Researcher: The target is a CdiI immunity protein domain-containing protein from Neisseria: MKKDFIVYGQEQRDIVAGGISAVAAVLLEGSEESKRSLLFCLDYYLDPYYGCLHPDSDGIFILLQQCFLTEPSSEVRADIMQLLSDYCDCPLDVLRRYLPDVPKEWREDVLRLLAEP

The starting binder is a 120-residue nanobody: QVQLVESGGGVVQPGRSLRLSCAASGFIVLTFQDGWYRQAPGKQRELVASIPVALGRTNYADSVKGRFTISRDNSKNTMYLQMNSLKPEDTAVYYCATEALGTYRLEDYWGQGTQVTVSS

Folding the sequences together gives this model.
């Protein structure tokens, strides 16, 4: 069973510093634990409040939408949705285009997110 | 940065077959969709077939259903169009295209095109 806490450290910060290709490698092919730790690390680097907004953030939001649609783990999907809901003010074109592929349990949340200005 | 290279076009008699290939190279973070398009002289470019890399469904133009088959070999990063029972109406320049995340946005990449001519 999964731990009660998700943690990240220097490994995750190094992956983020490696740019969108390094992030994509983990989010597409990594273990559930690795994905969750990286997503928790991204919470800091995608929040403009901290002044450390990742230079690849626009591409990372596109990547997160794709990962949401293809991810088998419900916990990882929830982590991705939280990041998109909290920080993405972009048009969410990937989710809009592939709305029929959104799992039924997430459809209302995605529709609400797509309706935001 | 991203390059698509088509091959397999040519001149064939009606009823014969051709197989088109499209090899992709260059820096791509994520590929979303691949497709084949064609443009006959004096006509608009039209979708012939599309195949998902991860999302969506395989689609065919009505005029090619049952005759053409799109496929993908992920190990070779190559897309194919098997064209059977070719008709003179299939004469066109065929283009492969991909929609992919290359830098910070989704972009469309196109091959240079390969001529397919079906004539007696």
């Amino acid at each position: 069973m999964k731990k009660d806490f998700i943690v990240y450290g220097q490994e995750q910060r190094d992956i983020v510093a490696g740019g969108i290709s390094a992030v994509a490698a983990v989010l597409l092919e990594g273990s559930e634990e690795s994905k969750r730790s990286l997503l928790f690390c991204l919470d800091y680097y995608l929040d403009p409040y901290y002044g450390c907004l990742h230079p690849d953030s626009d591409g990372i939001f596109i990547l997160l939408q794709q990962c949401f649609l293809t991810e088998p783990s419900s916990e990882v999907r929830a982590d991705i949705m939280q990041l998109l809901s909290d920080y993405c003010d972009c048009p969410l074109d990937v989710l809009r285009r592939y709305l029929p592929d959104v799992p039924k349990e997430w459809r209302e949340d995605v529709l609400r997110l797509l309706a935001e200005p | 940065q991203v390059q698509l290279v088509e091959s397999g076009g040519g001149v064939v008699q009606p009823g014969r077959s051709l197989r088109l290939s499209c090899a992709a190279s260059g820096f791509i973070v994520l590929t979303f969709q691949d497709g084949w398009y064609r443009q006959a002289p004096g006509k608009q470019r039209e979708l012939v077939a599309s195949i998902p890399v991860a999302l969506g469904r395989t689609n065919y133009a009505d005029s090619v259903k049952g005759r053409f088959t799109i496929s993908r070999d992920n190990s070779k990063n190559t897309m194919y169009l098997q064209m059977n029972s070719l008709k003179p109406e299939d004469t066109a320049v065929y283009y492969c295209a991909t929609e992919a995340l290359g830098t910070y946005r989704l972009e469309d990449y196109w091959g240079q095109g390969t001529q397919v001519t079906v004539s007696s």

Where do they meet?

Modeller: On a mostly helical surface. In the binder's CDR1 loop, Phe27, Val29, Leu30 and Phe32 cover target Ile20, Ser21, Ile62, Gln66 and Val94. Leu55 in CDR2 reaches target Leu69, Thr70 and Tyr98. In CDR3, Leu101 and Leu106 meet target Ile62, and Glu99 pairs with target Arg97. Numbering is sequential, not by an antibody scheme. All structures and binding outcomes here are computed, not measured.

Researcher: How does tryptophan in place of Leu55 fare, with phenylalanine in place of Gly56, which grazes target Asp101?

Modeller: This mutant probably underperforms the parent, meaning the best design so far. It has no reliable pose, so neither substitution can be singled out.

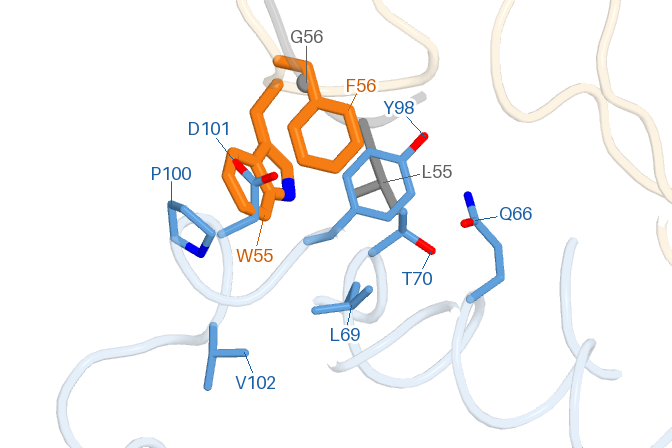
Tryptophan and phenylalanine in place of Leu55 and Gly56, overlaid on the parent's pose near target Leu69, Tyr98 and Asp101, with old side chains gray, new ones orange and target residues blue. Throughout, dashed lines are the polar contacts of just the one model drawn; a bond that most other predictions lack is treated as absent in the text.

Researcher: Phe32 touches target Ile62, Gln66 and Val94. Does threonine in its place help or hurt?

Modeller: It hurts predicted binding badly. The pose is uncertain, but threonine may be too small and polar for this largely hydrophobic patch.

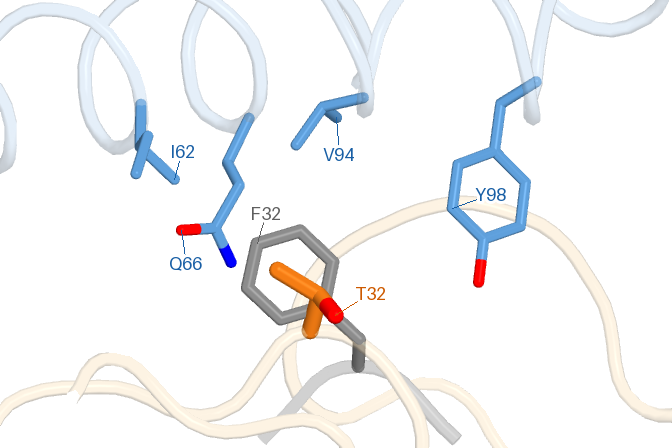
Threonine in place of Phe32, near target Ile62, Gln66 and Val94.

Researcher: Val29 rests on target Ile20. Would leucine there loosen the hold?

Modeller: Yes, the predicted hold loosens. No dependable pose emerges, though a longer side chain may not fit.

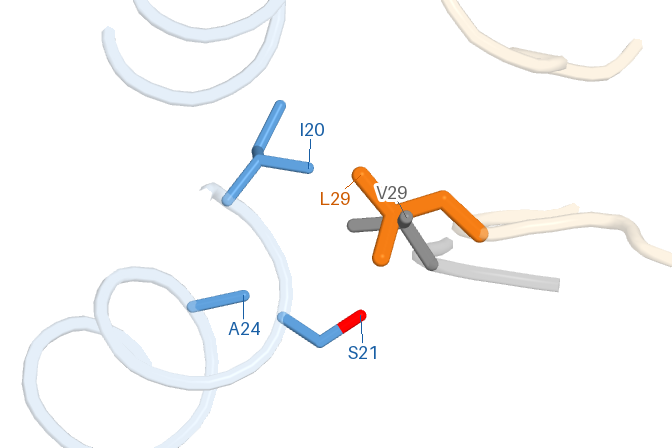
Leucine in place of Val29, near target Ile20, Ser21 and Ala24.

Researcher: Leu30 meets target Gln66, and Leu106 target Ile62. What about asparagine and tryptophan, respectively?

Modeller: Computed binding decreases. Without a trustworthy pose, lost hydrophobic contact and added bulk are both possible causes.

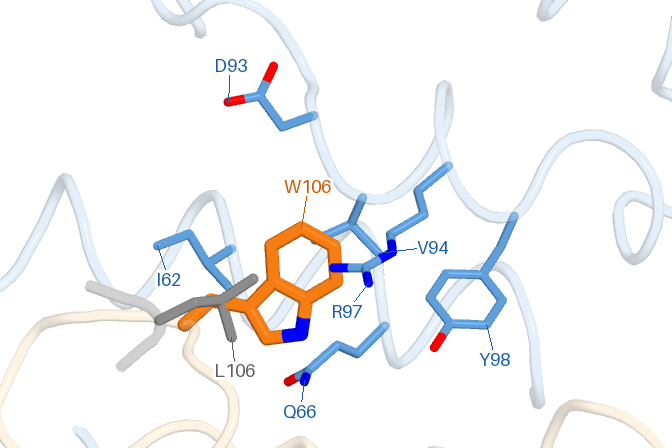
Tryptophan in place of Leu106, near target Ile62, Val94 and Arg97.

Researcher: Tyr104 in CDR3 skims target Asp58, Gly59 and Ile62. How does asparagine in its place compare?

Modeller: It exceeds the parent's predicted binding and is carried forward. Asn104 hydrogen-bonds to the target backbone at Pro55, Asp58 and Gly59 and lies against Asp56 and Asp58, while binder Thr103 gains contact with target Asp56. A compact amide seems to suit the backbone exposed where loop meets helix.

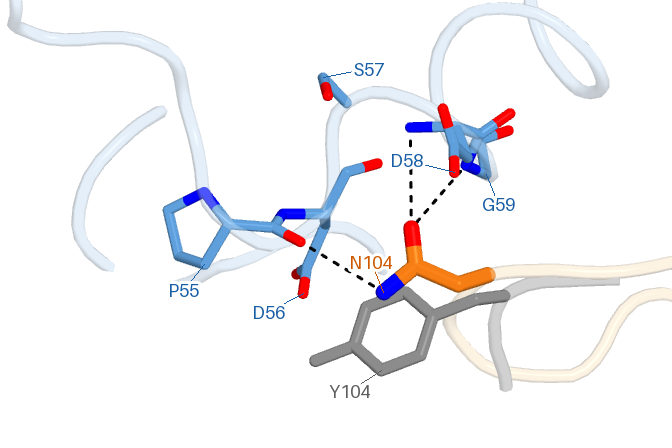
Asparagine in place of Tyr104, beside target Pro55 through Gly59.

Researcher: Take leucine in place of Phe32, on target Ile62, Gln66 and Val94, plus valine in place of CDR2's Pro52, which has no steady contact.

Modeller: This probably outperforms the parent, and both substitutions stay. Val52 settles against target Tyr98, while Leu32 only brushes target Gln66, Val94, Arg97 and Tyr98. Binder Leu55 loses target Leu69 and Thr70, and binder Thr103 loses target Asp56. The new hydrophobic contact may outweigh those losses, but neither substitution is isolated.

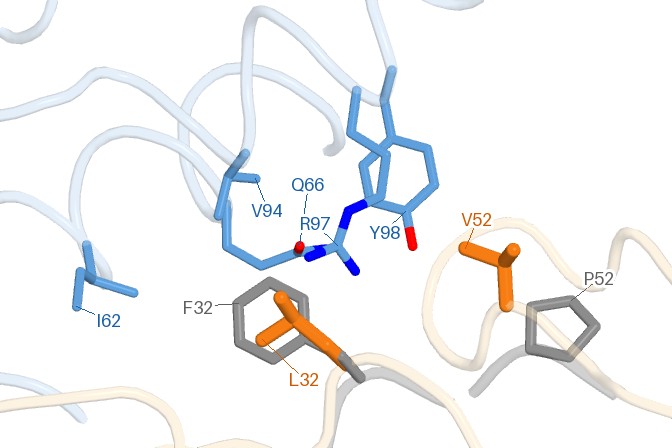
Leucine and valine in place of Phe32 and Pro52, near target Gln66, Val94 and Tyr98.

Researcher: Does it help or hurt to put histidine in place of Leu30, on target Gln66, and glutamine in place of the lightly engaged Leu32?

Modeller: It is predicted to hurt greatly. His30 touches target Leu28 and Gln66, and Gln32 hydrogen-bonds to target Gln66 and meets Tyr98. These contacts may not repay the cost of stripping water from polar side chains.

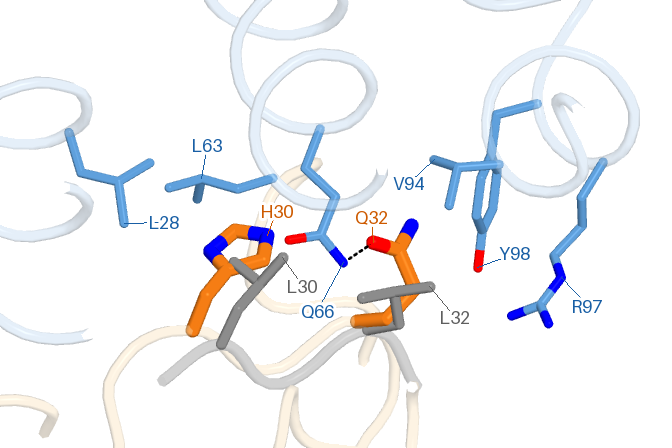
Histidine and glutamine in place of Leu30 and Leu32, near target Leu28, Gln66 and Tyr98.

Researcher: Would that same glutamine loosen the hold alongside serine in place of Asn104, which bonds to the target backbone?

Modeller: Yes, the modelled hold loosens sharply. Gln32 bonds to target Gln66 and touches Val94, but Ser104 merely grazes target Asp58, Gly59 and Ile62. Serine seems too short for the backbone bonds, and glutamine's polarity may add to the cost.

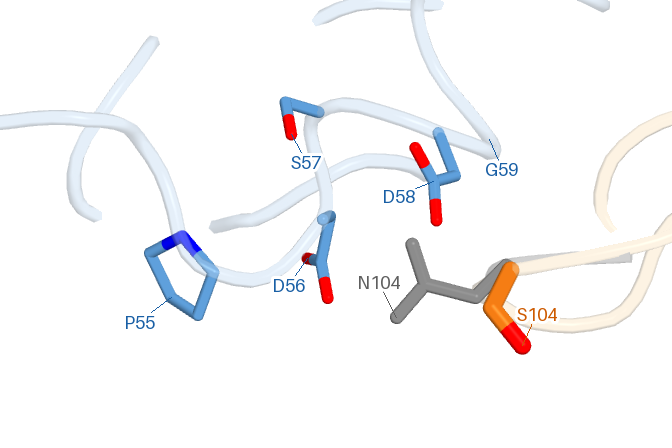
Serine in place of Asn104, beside target Pro55 through Gly59.

Researcher: Gln33 skims target Arg97 and Tyr98, and binder Val52 rests on that tyrosine. What about isoleucine in place of Gln33 and tryptophan in place of Val52?

Modeller: Predicted binding decreases. Binder Leu32, Ile33 and Trp52 all press on target Tyr98, and the tryptophan also reaches target Leu69 and Asp101. These added contacts don't explain the decline.

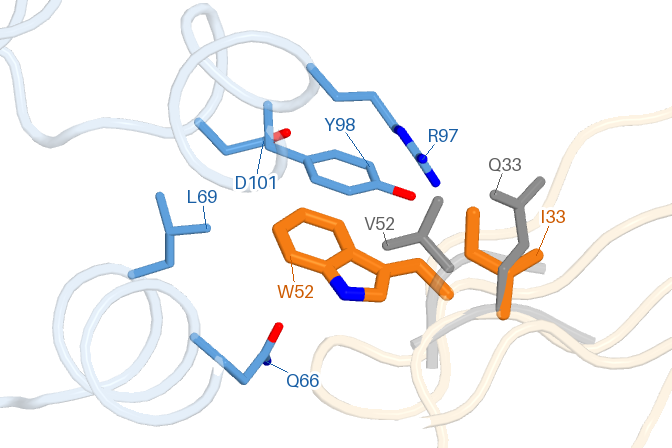
Tryptophan and isoleucine in place of Val52 and Gln33, near target Leu69, Tyr98 and Asp101.

Researcher: And threonine in place of the lightly touching Leu32, with isoleucine in place of Leu106, on target Ile62?

Modeller: The mutant is expected to fall short of the parent. Ile106 keeps that contact, and Thr32 brushes target Gln66 and Tyr98. Binder Gln33 gains a hydrogen bond to target Arg97 and binder Thr103 regains target Asp56, but binder Phe27 loses target Ser21. Polarity at binder position 32 is again a plausible cause.

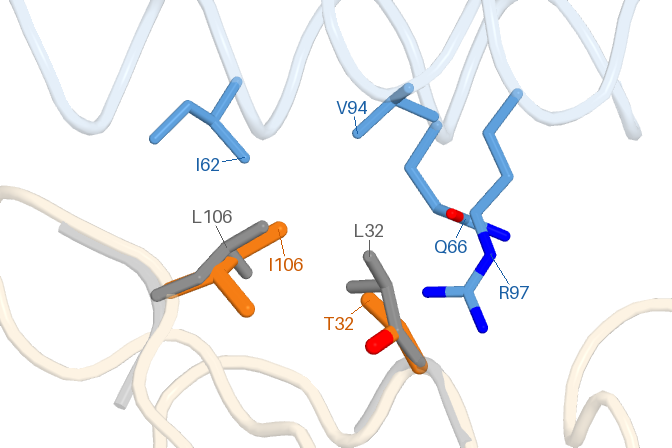
Isoleucine and threonine in place of Leu106 and Leu32, near target Ile62 and Gln66.

Researcher: Gln33 lies lightly on target Arg97 and Tyr98, as binder Ala54 does on target Gln66 and Thr70. How do tyrosine and glutamine, respectively, perform?

Modeller: The mutant probably matches the parent and is not kept. Tyr33 finds no steady partner, while Gln54 leans on target Gln66. Both positions seem peripheral.

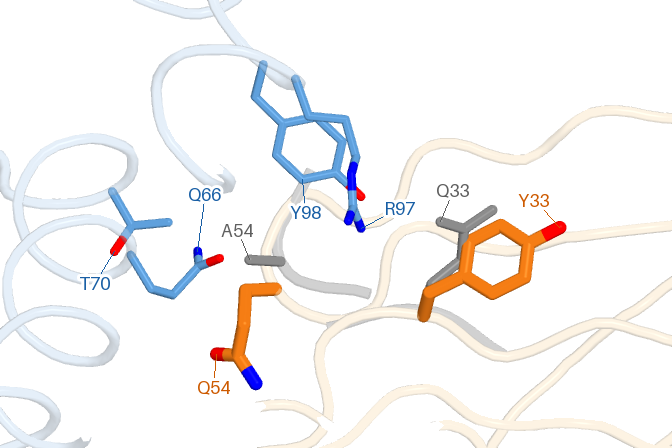
Glutamine and tyrosine in place of Ala54 and Gln33, near target Gln66, Thr70 and Tyr98.

Researcher: Consider histidine in place of Phe27, on target Ser21, and phenylalanine in place of Leu101, on target Gly59 and Ile62.

Modeller: Together they severely hurt computed binding. His27 makes no lasting contact. Phe101 keeps leucine's partners, but binder Asn104 loses its bonds to target Pro55 and Asp58 and its contact with Asp56. The larger ring may displace CDR3 while CDR1 loses a foothold.

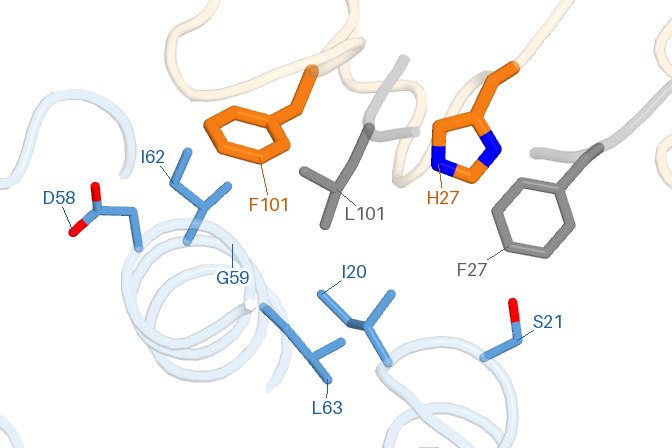
Phenylalanine and histidine in place of Leu101 and Phe27, near target Ser21, Gly59 and Ile62.

Researcher: Leu55 now touches target Asp101, and binder Asn104 bonds to the target backbone. Would tryptophan and histidine, respectively, loosen the hold?

Modeller: No, the predicted hold tightens, and this becomes the parent. Trp55 spans target Leu69, Tyr98 and Asp101, a surface its broad ring plausibly covers better. His104 makes a backbone-to-backbone hydrogen bond with target Gly59, and binder Thr103 regains target Asp56.

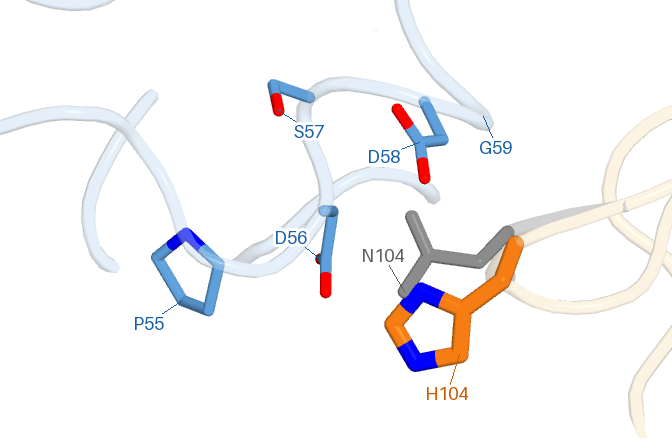
Histidine in place of Asn104, beside target Pro55 through Gly59.

Researcher: What about isoleucine in place of Val52, on target Tyr98, with alanine in place of Glu99, salt-bridged to target Arg97?

Modeller: Modelled binding decreases steeply. Ile52 stays on target Tyr98, but Ala99 hardly reaches the arginine. Binder Leu32 gains target Val94, binder Gln33 bonds to target Tyr98, and binder Thr103 loses target Asp56. The missing salt bridge is the likeliest cause, though it is not isolated.

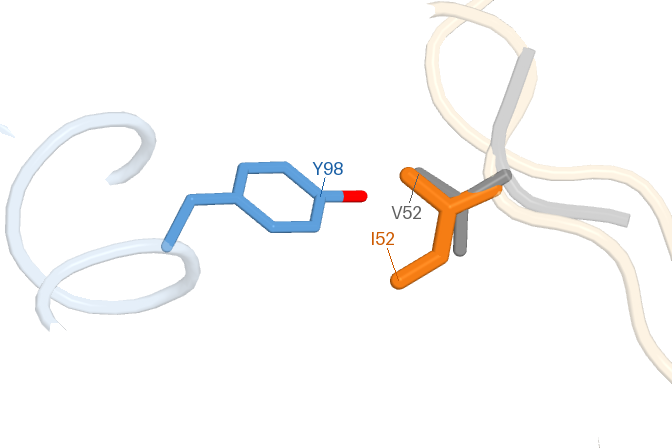
Isoleucine in place of Val52, beside target Tyr98.

Researcher: How does serine in place of Thr103, on target Asp56, compare?

Modeller: It retains about the same predicted binding, and the parent stands. Ser103 only skims target Ile20, Asp56 and Gly59, so threonine's contact seems to matter little.

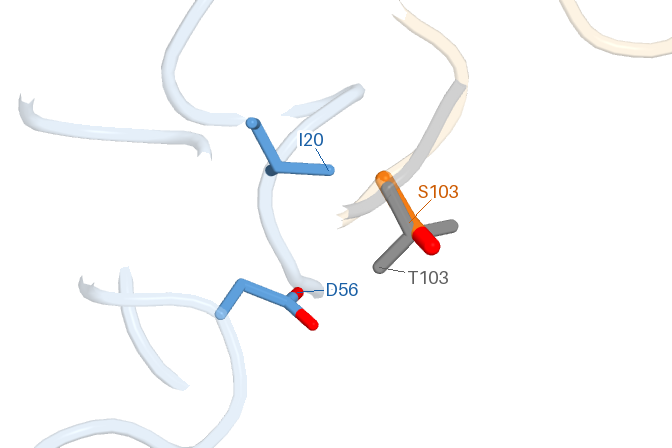
Serine in place of Thr103, near target Ile20 and Asp56.

Researcher: Arg57 in CDR2 forms a salt bridge with target Asp101, and binder Leu101 sits against target Gly59, Ile62 and Leu63. Do tyrosine and serine, respectively, help or hurt?

Modeller: They are expected to hurt badly. No reliable pose results, but removing both a charge pair and a hydrophobic anchor could explain it.

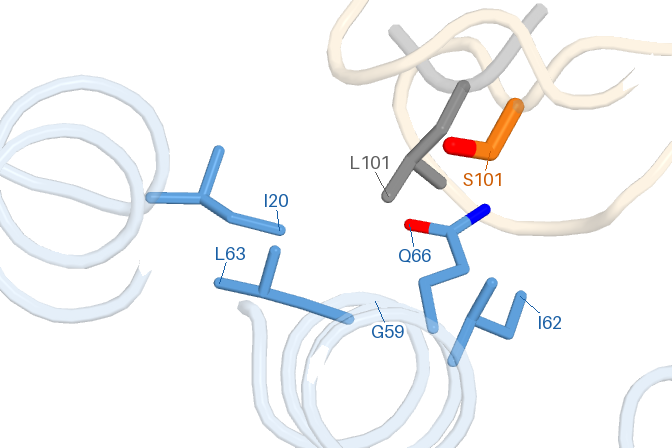
Serine in place of Leu101, near target Gly59, Ile62 and Leu63.

Researcher: Would the hold loosen with tryptophan in place of Val29, on target Ile20, and histidine in place of Ala54, grazing target Gln66 and Thr70?

Modeller: Yes, greatly, in the prediction. The pose is unresolved, though excess bulk at binder position 29 would fit the leucine result there.

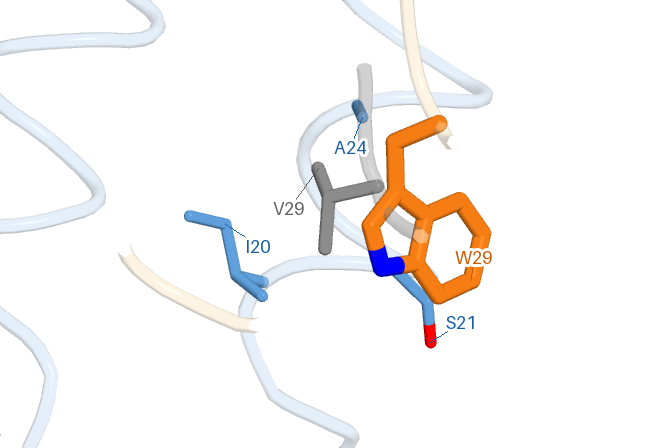
Tryptophan in place of Val29, near target Ile20, Ser21 and Ala24.

Researcher: His104 bonds through its backbone to target Gly59. What does restoring asparagine do?

Modeller: Predicted binding is essentially unchanged, so histidine stays. Asn104 recovers its bonds to target Pro55, Asp58 and Gly59, and binder Leu32 meets target Gln66. The tie suggests that binder Trp55 supplies the gain in the earlier pairing with histidine.

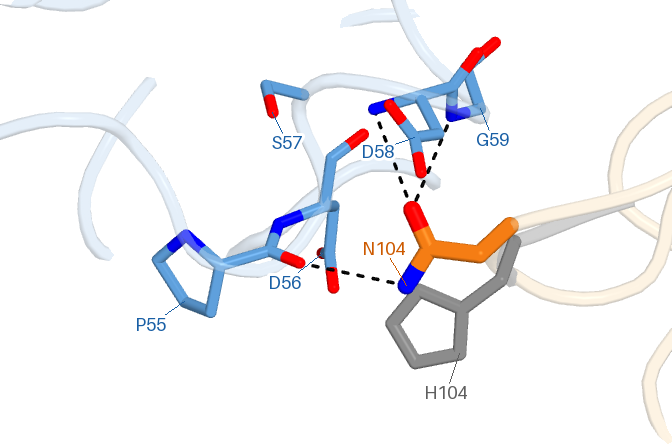
Asparagine in place of His104, beside target Pro55 through Gly59.

Researcher: And tyrosine in place of Leu101, against target Gly59, Ile62 and Leu63?

Modeller: It falls far short of the parent's computed binding. There is no dependable pose, but a large ring with a polar tip may fit poorly against this helix.

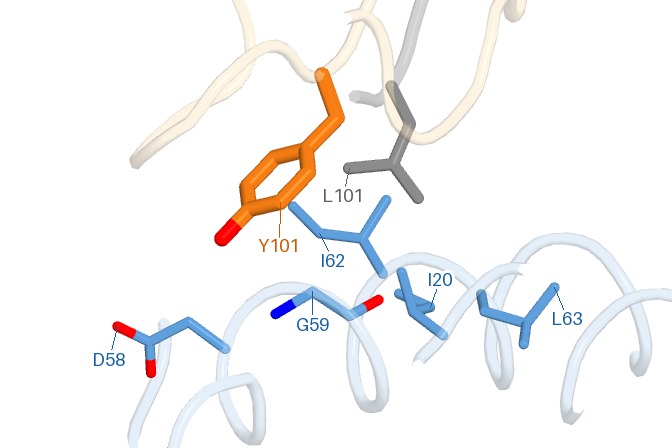
Tyrosine in place of Leu101, near target Gly59, Ile62 and Leu63.

Researcher: Which design ranks best overall?

Modeller: The one carrying Leu32, Val52, Trp55 and His104, with a confident pose and far better predicted binding than the start: QVQLVESGGGVVQPGRSLRLSCAASGFIVLTLQDGWYRQAPGKQRELVASIVVAWGRTNYADSVKGRFTISRDNSKNTMYLQMNSLKPEDTAVYYCATEALGTHRLEDYWGQGTQVTVSS

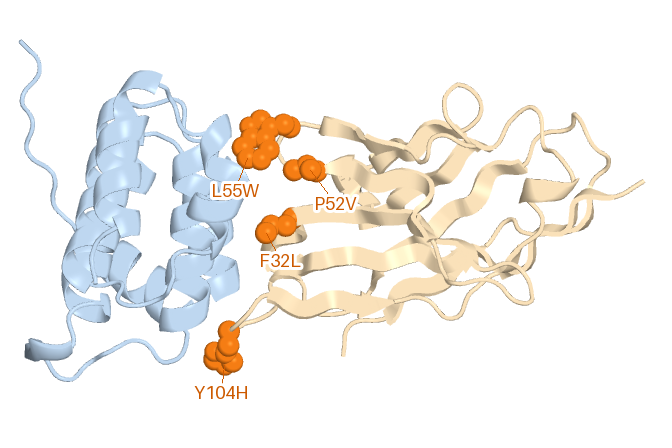
The final complex, with the target pale blue, the binder pale orange and side chains that differ from the start as orange spheres.

Researcher: What does this target want from a binder?

Modeller: The predictions favor hydrophobic side chains sized to their sites: leucines at binder positions 101 and 106 around target Ile62, Leu30 on target Gln66, and Phe27 and a small Val29 by target Ile20. Around target Tyr98, they favor a compact Val52 and a broad Trp55. Binder Glu99 and Arg57 supply opposite charges for target Arg97 and Asp101, although neither is varied alone. At binder position 104, asparagine or histidine suits the target backbone near Gly59.

They disfavor polar residues at binder position 32, extra bulk at 29 and tyrosine at 101. Paired substitutions also caution against serine or phenylalanine at 101, and against giving up either salt bridge.